# Mutating a nanobody against aphid thymidylate kinase

How do you cover a surface where greasy, polar and charged side chains sit side by side? That was the problem at this site on thymidylate kinase from Aphidomorpha. The site centred on a helix that mixed leucine, isoleucine and phenylalanine with asparagines, lysines and an aspartate, so burying the hydrophobic parts also meant approaching groups that prefer water. All structures and effects described here were computed rather than measured, with each comparison resting on how a predicted interface was rated.

Target sequence: MTKSIMRGALIVLEGCDRSGKTTQSTKLVEALNKLNIPAKKISFPDRSTPIGSIINDYLSRKIELPDRSVHLLFSANRWELESEIRKQIEAGVTLIVDRYSYSGVVFTSAKQCIDFKWCCGPENGLPKPDLVMFLKLSSEEMAKRSGFGDERYENVEFQNKVDKNYDRFTNENFIQINAAQDISTLTNNLLNKVLTTIDFVKNKELDELVFN

Starting nanobody (VHH): EVQLLESGGGLVQPGGSLRLSCAASGFFFENDILSWVRQAPGKGPEWVSGIEVSDGFPYYARSVKGRFTISRDNSKNTLYLQMNSLRAEDTAVYYCARMRIVVRRGVVDLELDYRGQGTLVTVSS

In silico complex, binder last:
């Protein structure tokens, strides 16, 4: 047994495209490294992989794919990194993950007639996040934020459906955070929760995700 | 100086409820976590629940999640622990504590900085 075998924490940020996830995930990684806590950012979908390239073409509207097929490709894209995630966490690196299984489930289940439980199935067995922070905006706050792009899913009506589906997650490690705060206040609040989580889990094994 | 005075302990039957109070005064940093720590006879201390000073966000040990609720009344500077569905294993001296996140050379610890004298909770039929 070595003296420093304390695992890192697996931290997920979820939320709509304008909730500040990318900004906050970047600021969190910077803050952790300034405290000498090893941390890295991962974003899903990872468009740099072979599967990710197909996903990129789908999101850019270059190709069309059946809804269940594309759902499984997003899931496979997460599984491509499964062993790297476990390796980094076991090595003491905290991972800040911008979107994870929760995005996959809520985006697909927001489409017509796709069963929520079916969407969850492919995610079972992935590393379980120690904390999921959902950056929540009210409908009014979402409407105030401009700048949705031209990719698939980048429209207000679909994002509202997605936002509602996040309410289905009631697990103790899934928490909603008011994203309508100034950037530095939000960063400090998120950082406190991340640091507390790191302490709680440092001597515990990483669990496996089980959606019901 | 920090002062933490617990009250509300007593004898209660299994399945019952009890509300602990902690009069808290003194200096608190935003990253402090006001907590309840309990110590059962013959056992070491066990962290039970905590609340962030900055925004009131609650934390719970797995053994009490869903049964206990922590809250804070900033106007009265009082920390509460509502304990429901009490079990014999909840019998302990409950301490109000100031816990502080400390990072040393990349290692994160939640350290007990100050604790009150405690209040006894006995769950017995």
């Amino acid at each position: 047994m070595t003296k420093s075998i304390m695992r890192g924490a697996l931290i997920v940020l979820e939320g709509c495209d304008r909730s500040g996830k990318t900004t906050q995930s970047t600021k969190l990684v910077e803050a952790l490294n300034k405290l000498n806590i090893p941390a890295k950012k991962i974003s899903f979908p990872d468009r740099s992989t072979p599967i990710g390239s197909i996903i990129n073409d789908y999101l850019s509207r270059k190709i069309e794919l059946p809804d269940r097929s594309v759902h499984l490709l997003f899931s496979a894209n997460r599984w491509e990194l499964e062993s790297e995630i476990r390796k980094q966490i076991e090595a003491g690196v905290t991972l800040i993950v911008d979107r994870y299984s929760y995005s996959g489930v809520v985006f697909t289940s927001a489409k017509q007639c796709i069963d929520f439980k079916w969407c969850c199935g492919p995610e079972n067995g992935l590393p379980k996040p120690d904390l999921v922070m959902f950056l929540k905006l009210s409908s009014e706050e979402m409407a105030k934020r401009s700048g949705f792009g031209d990719e698939r899913y980048e429209n207000v009506e679909f994002q509202n459906k997605v936002d509602k589906n996040y309410d289905r997650f009631t697990n103790e490690n899934f928490i909603q955070i008011n994203a309508a705060q100034d950037i530095s206040t939000l960063t400090n609040n998120l950082l406190n929760k991340v640091l507390t989580t790191i302490d709680f889990v440092k001597n515990k094994e990483l669990d496996e995700l089980v959606f019901n | 100086e920090v002062q933490l005075l617990e009250s509300g302990g007593g004898l209660v039957q299994p399945g019952g409820s009890l509300r602990l109070s902690c009069a808290a005064s003194g200096f608190f940093f935003e990253n402090d976590i006001l907590s309840w720590v309990r110590q059962a006879p013959g056992k070491g201390p066990e962290w039970v629940s905590g609340i962030e000073v900055s925004d009131g966000f609650p934390y719970y040990a797995r053994s009490v999640k869903g049964r206990f609720t922590i809250s804070r009344d900033n106007s009265k500077n009082t920390l509460y622990l509502q304990m429901n569905s009490l079990r014999a294993e909840d019998t302990a001296v409950y301490y109000c504590a100031r816990m502080r996140i400390v990072v040393r050379r990349g290692v994160v610890d939640l350290e007990l900085d100050y604790r009150g004298q405690g209040t006894l909770v006995t769950v017995s039929s």

Numbering is sequential along each chain, not by an antibody scheme.

In the starting model, the nanobody's CDR2 gathered around target Lys193 and reached along the helix to Thr196 and Phe200. CDR3 lay over target Ile37, Leu195 and Ile198, and its backbone hydrogen-bonded to target Asp199 and Lys202. This design was the first lead, and each mutant was built from the current lead.

## I33Y+V108Q

In CDR1, Ile33 rested on target Thr196. In CDR3, Val108 sat against target Ile37, Leu195 and Ile198, with a backbone hydrogen bond to Lys202. Next to the current lead, I33Y+V108Q was predicted to bind far worse.

No reliable pose emerged, so there were no new contacts to inspect. A polar glutamine probably suited the hydrophobic patch poorly, but the bulky tyrosine could also have contributed.

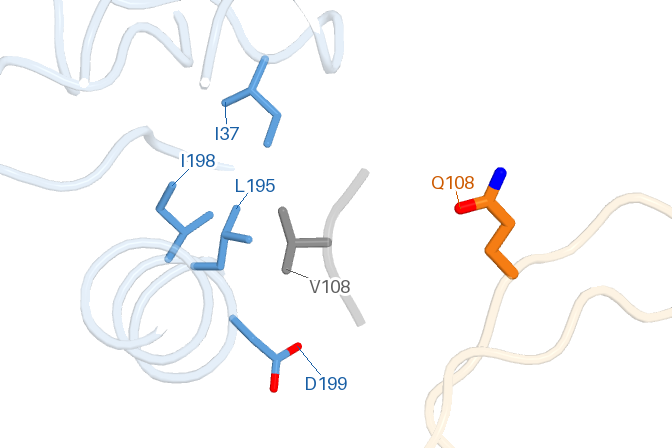
V108Q laid onto the earlier design's pose, with the old side chain in gray, the new one in orange, and target Ile37, Leu195, Ile198 and Asp199 in blue. Each close-up shows one of several predicted models, with close polar atoms joined by dashes; the description keeps to bonds found in a majority of the models.

## S54Q+Y59V

Both mutations fell in CDR2, where Ser54 grazed target Asn189 and Asn192, and Tyr59 lay against target Thr196 and Phe200. The computed result was a loss in affinity.

Gln54 gained packing against target Asn189 and a hydrogen bond to Asn192, while Val59 hardly reached the tyrosine's former partners. The lost ring contact may have outweighed the new bond, although neither mutation was tested alone.

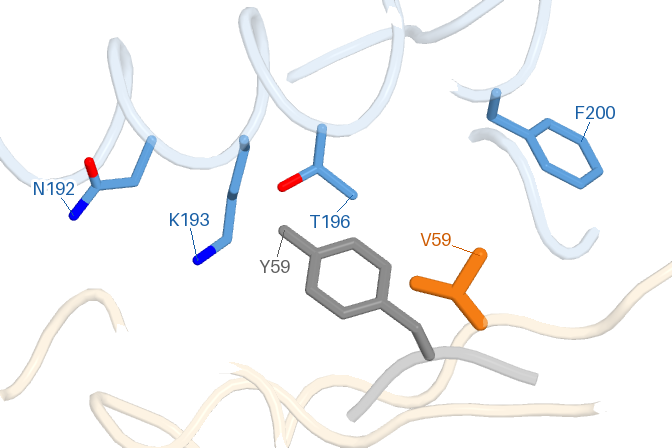
Y59V beside target Asn192, Lys193, Thr196 and Phe200.

## V108Y

This mutant changed only Val108, the CDR3 residue nestled against target Ile37, Leu195 and Ile198. All told, it was predicted to bind far more weakly.

The nanobody could not be placed with confidence. Tyrosine is much larger than valine, and it probably could not fit while the loop backbone stayed close enough to bond to target Lys202.

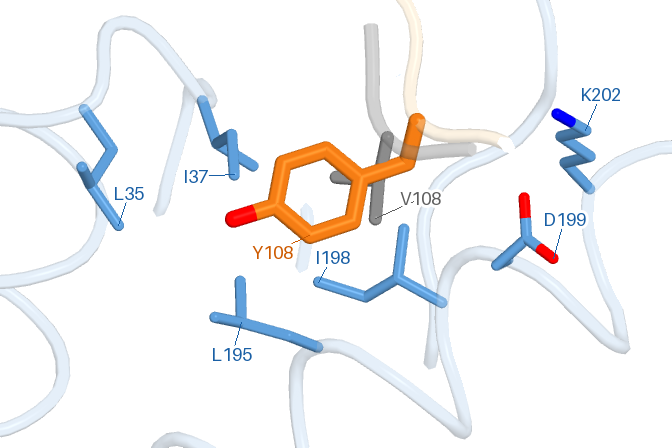
V108Y among target Leu35, Ile37, Leu195, Ile198, Asp199 and Lys202.

## V108Y+D109E

The same replacement of Val108 on the hydrophobic patch was paired with a longer acid next door. The nanobody's Asp109 had formed a salt bridge with target Lys202 while sitting near the like charge of target Asp199. Compared with the current lead, modelled binding was far worse.

Again there was no dependable pose. Glutamate did not rescue the tyrosine, and its own effect could not be read on this background.

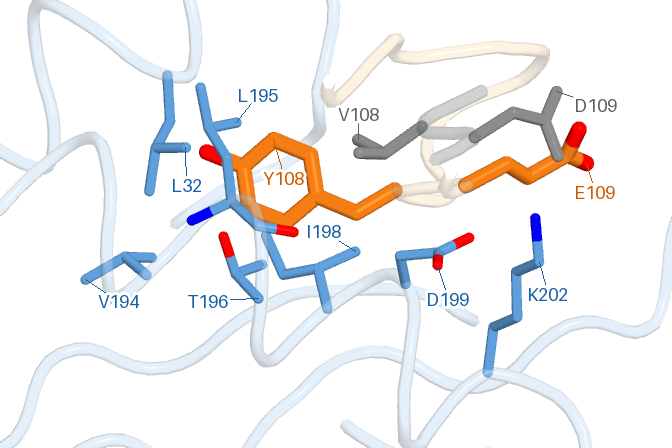
V108Y+D109E laid onto the earlier design's pose, near target Leu195, Ile198, Asp199 and Lys202.

## D109N

Here Asp109 of CDR3, attracted by target Lys202 but close to target Asp199, became a neutral amide of nearly the same shape. The prediction was a gain in affinity, and D109N was carried forward.

Asn109 held target Lys202 through a hydrogen bond. The likely benefit was relief from acid-to-acid repulsion. An exposed salt bridge can be worth little when the same carboxylate also faces another negative charge.

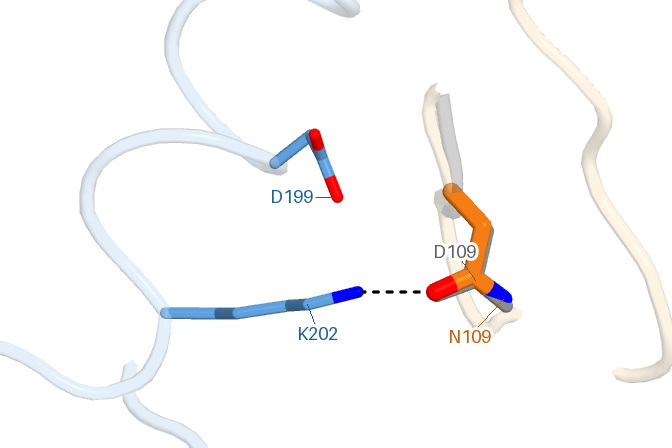
D109N with target Asp199 and Lys202.

## E52T

Glu52 was one of two CDR2 acids that formed salt bridges with target Lys193. Overall, the threonine mutant was expected to bind more weakly.

Thr52 made no consistent contact with the target. Its short side chain apparently gave up the charge pair and supplied nothing in return.

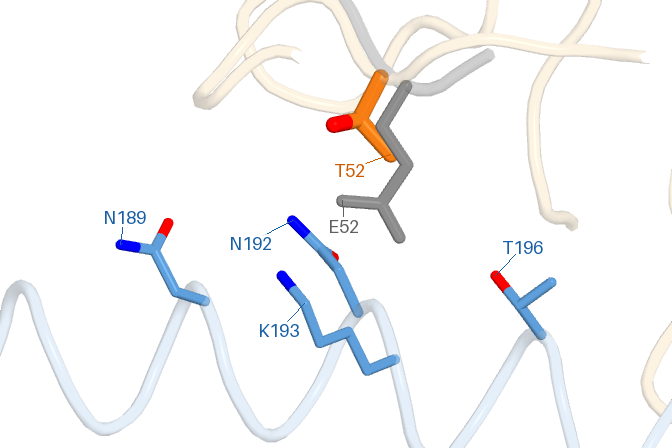
E52T facing target Asn189, Asn192, Lys193 and Thr196.

## V108F

Phenylalanine replaced the CDR3 valine that contacted target Ile37, Leu195 and Ile198. Set against the current lead, V108F was predicted to bind far worse.

It yielded no trustworthy pose. Since phenylalanine lacks tyrosine's hydroxyl, that group was unlikely to have been the whole problem earlier. The size and shape of the ring were the likelier obstacle.

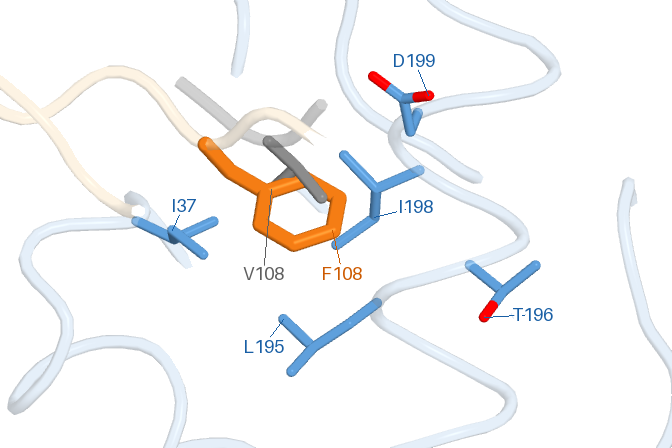
V108F with target Ile37, Leu195, Thr196, Ile198 and Asp199.

## N109Q

Asn109 in CDR3 hydrogen-bonded to target Lys202, and glutamine moved the same amide one methylene farther out. The modelled outcome was a drop in affinity.

Gln109 only brushed target Asp199 and Lys202, although the nanobody's Val103 picked up contact with target Leu195. The extra length probably put the amide out of position for its hydrogen bond.

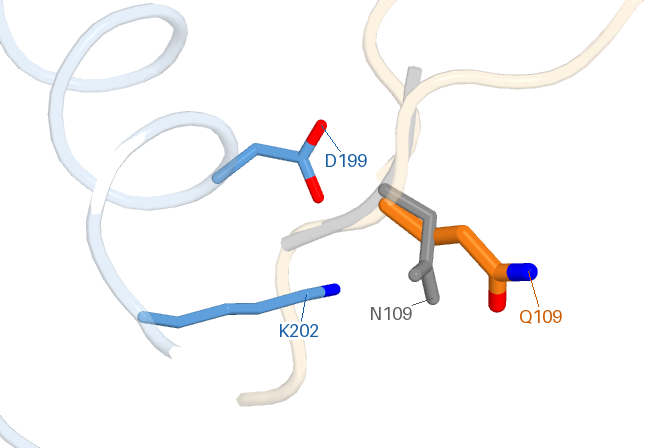
N109Q next to target Asp199 and Lys202.

## F29S+E52F

Phe29 in CDR1 had no stable target contact, while Glu52 in CDR2 paired with target Lys193. Taken together, the two mutations strengthened predicted binding, and both joined D109N in the current lead.

Ser29 also stayed out of contact, but Phe52 lay across target Asn192, Lys193 and Thr196. Elsewhere in CDR2, Ser54 gained a hydrogen bond to target Asn189, Asp55 packed against that same residue, and Phe57 reached target Ile177. In CDR3, Ile101 lost contact with target Thr196.

A ring can cover the hydrocarbon parts of lysine and threonine, which may have repaid the lost salt bridge as Thr52 could not. That reading fitted the contacts, but a contribution from F29S could not be excluded.

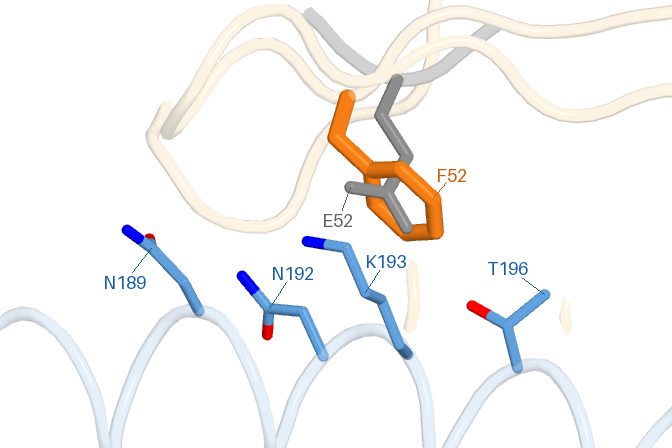
E52F alongside target Asn189, Asn192, Lys193 and Thr196.

## V108N

Asparagine put a polar group of roughly valine's size where CDR3 met target Ile37, Leu195 and Ile198. Relative to the current lead, computed binding was far worse.

Asn108 touched target Ile37 and hydrogen-bonded to the backbone of Leu195, but the packing against Leu195 and Ile198 and the bond to Lys202 were gone. CDR2 also lost its recently gained contacts with target Asn189 and Ile177. Together with the aromatic mutants, this suggested that the position needed to be both compact and hydrophobic.

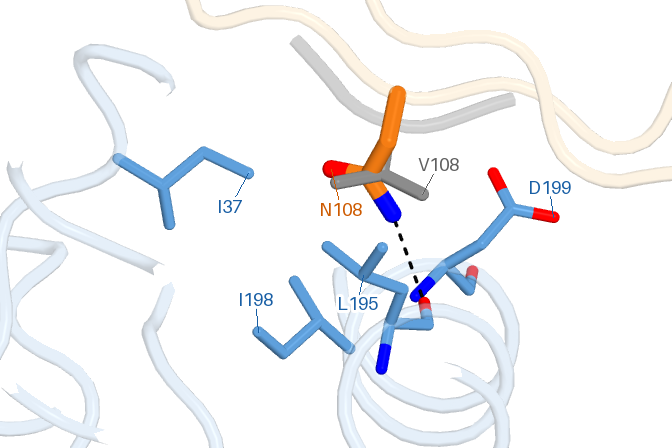
V108N with target Ile37, Leu195, Ile198 and Asp199.

## E30D+Y59L

Glu30 in CDR1 bonded to target Asn192 through its backbone, and Tyr59 in CDR2 leaned on target Thr196 and Phe200. This mutant showed a predicted gain in affinity and became the current lead.

Asp30 kept the backbone bond, whereas Leu59 only skimmed target Thr196. In the framework, Arg62 was no longer near the like charge of target Lys128, and Lys65 lost a hydrogen bond to the backbone of target Glu172.

Less repulsion may have helped, but the contacts did not clearly explain the gain or assign it to either mutation. The tyrosine ring was dispensable here, which cast doubt on ring loss alone as the explanation for S54Q+Y59V.

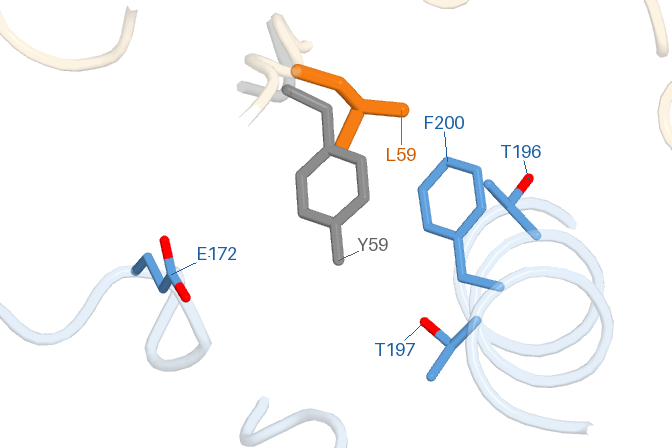
Y59L with target Glu172, Thr196, Thr197 and Phe200.

## D30G+L110N

Both nanobody residues made backbone hydrogen bonds, Asp30 in CDR1 to target Asn192 and Leu110 in CDR3 to target Asp199. The leucine also touched target Phe200. On balance, the mutant was predicted to bind more weakly.

Gly30 lost its bond and scarcely met target Asn192. Asn110 kept its backbone bond and added packing and another hydrogen bond to target Asp199, but left Phe200. The nanobody's Ile33 and Met99 gained contacts with target Thr196 and Phe200, respectively. Glycine's flexibility, the missing leucine, or both may have cost more than these additions returned.

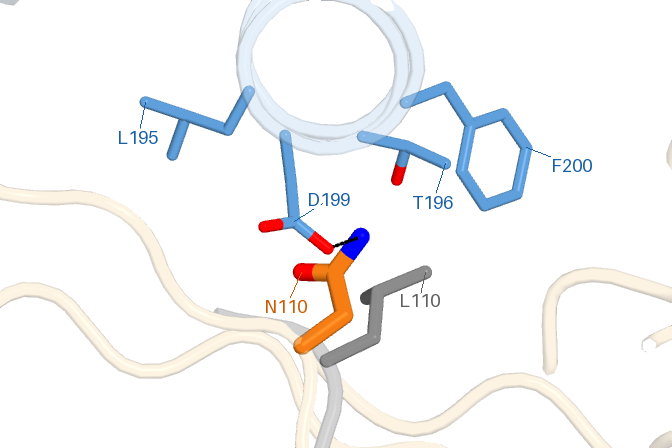
L110N near target Leu195, Thr196, Asp199 and Phe200.

## I101N

Ile101 in CDR3 rested against target Asn192 and Leu195. Beside the current lead, I101N was modelled to bind about equally well, and it was not kept.

Asn101 hydrogen-bonded to target Asn192, including its backbone, and to Thr196, while packing against Leu195 and Thr196. The nanobody also gained a hydrogen bond from Asn31 to target Asn188, contact from Leu59 to target Phe200, and a salt bridge from Lys65 to target Glu172. However, Asp30 lost its bond to target Asn192, and Ser54 and Asp55 lost their hold on target Asn189. The gains and losses apparently cancelled.

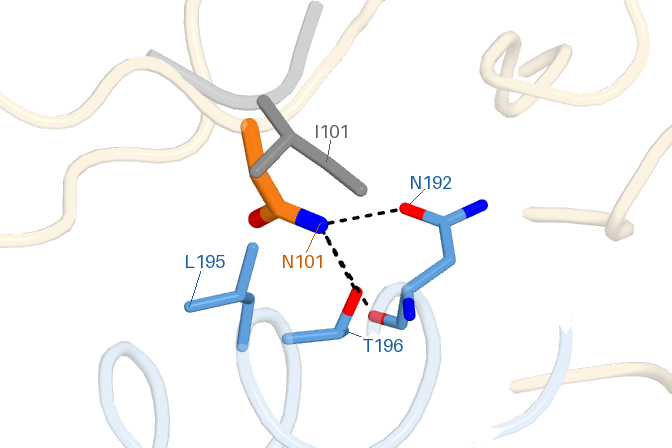
I101N with target Asn192, Leu195 and Thr196.

## F52Y+V103I

Phe52 in CDR2 covered target Asn192, Lys193 and Thr196, while Val103 in CDR3 met target Leu35, Ile37 and Leu195. The calculation gave essentially no change in affinity, so the current lead stayed.

Both new residues kept those partners, and Tyr52 added a hydrogen bond to target Thr196. The nanobody's Ile101 and Val107 gained contacts with target Thr196 and Met6, respectively. These conservative swaps probably preserved the packing that mattered, and the hydroxyl may simply have traded a bond to water for one to protein.

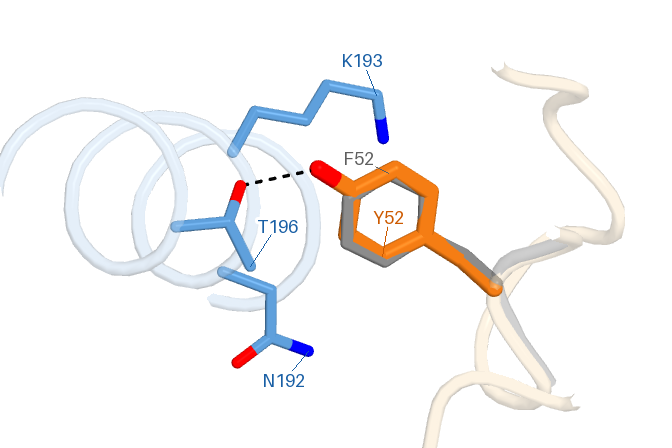
F52Y beside target Asn192, Lys193 and Thr196.

## D55S

Asp55 in CDR2 touched target Asn189 and supplied the remaining salt bridge to target Lys193. In all, the serine mutant was expected to bind more weakly.

The nanobody adopted a different pose, with Ser55 making only glancing contact with target Thr196. This suggested that the charge pair had helped fix CDR2 in place along the helix.

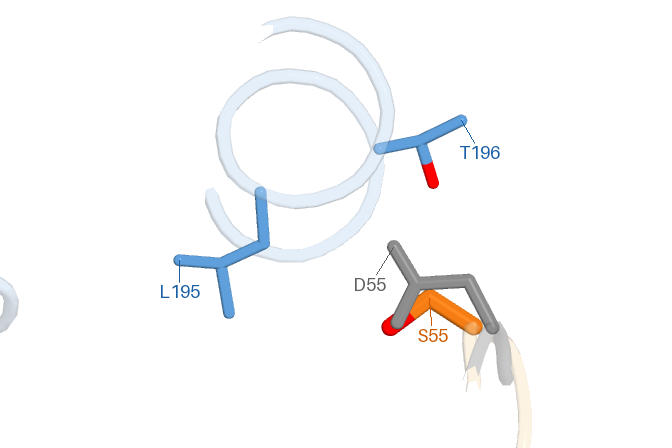
D55S, with the old binder laid onto the new pose, near target Leu195 and Thr196.

## The final design: F29S+E30D+E52F+Y59L+D109N

The best design overall was the lead reached with E30D+Y59L. It was predicted to bind far better than the starting nanobody, and its interface was modelled with confidence.

Final sequence: EVQLLESGGGLVQPGGSLRLSCAASGFFSDNDILSWVRQAPGKGPEWVSGIFVSDGFPLYARSVKGRFTISRDNSKNTLYLQMNSLRAEDTAVYYCARMRIVVRRGVVNLELDYRGQGTLVTVSS

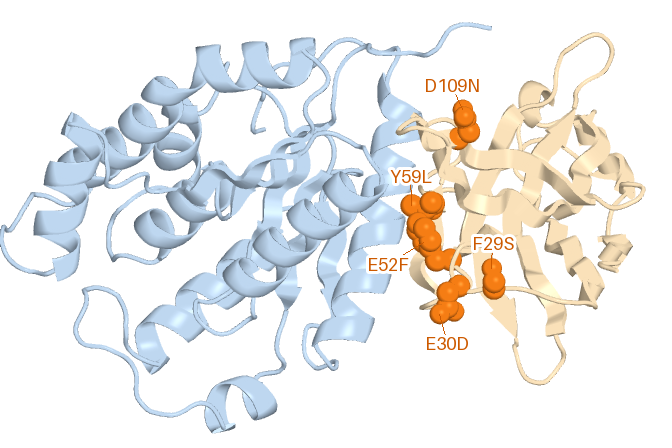
The whole final complex, with the target in pale blue, the nanobody in pale orange, and side chains that differ from the start as orange spheres.

## What this target wanted from a binder

In CDR3, the predictions most clearly favored a compact hydrophobic residue at position 108, against target Ile37, Leu195 and Ile198. Every mutant with an aromatic or an amide in place of that valine fared far worse. At position 109 they favored a short, neutral asparagine that bonded to target Lys202 without repelling Asp199. The nanobody's Ile101 and Val103 extended the packing and tolerated the substitutions tried.

In CDR2, the favored arrangement was an aromatic ring at position 52 over target Asn192, Lys193 and Thr196, with the nanobody's Asp55 pairing with that lysine and Phe57 packed against it. Position 59 did not require a ring. On less direct evidence, it also looked prudent to preserve the backbone bonds from the nanobody's Asp30 and Leu110, along with the leucine's contact with target Phe200.

The predictions argued against bulk or polarity at nanobody position 108, an aspartate or longer amide at 109, and trimming the acids at 52 or 55 to small residues that offered no replacement packing. Extra hydrogen bonds alone were no guarantee of better predicted binding.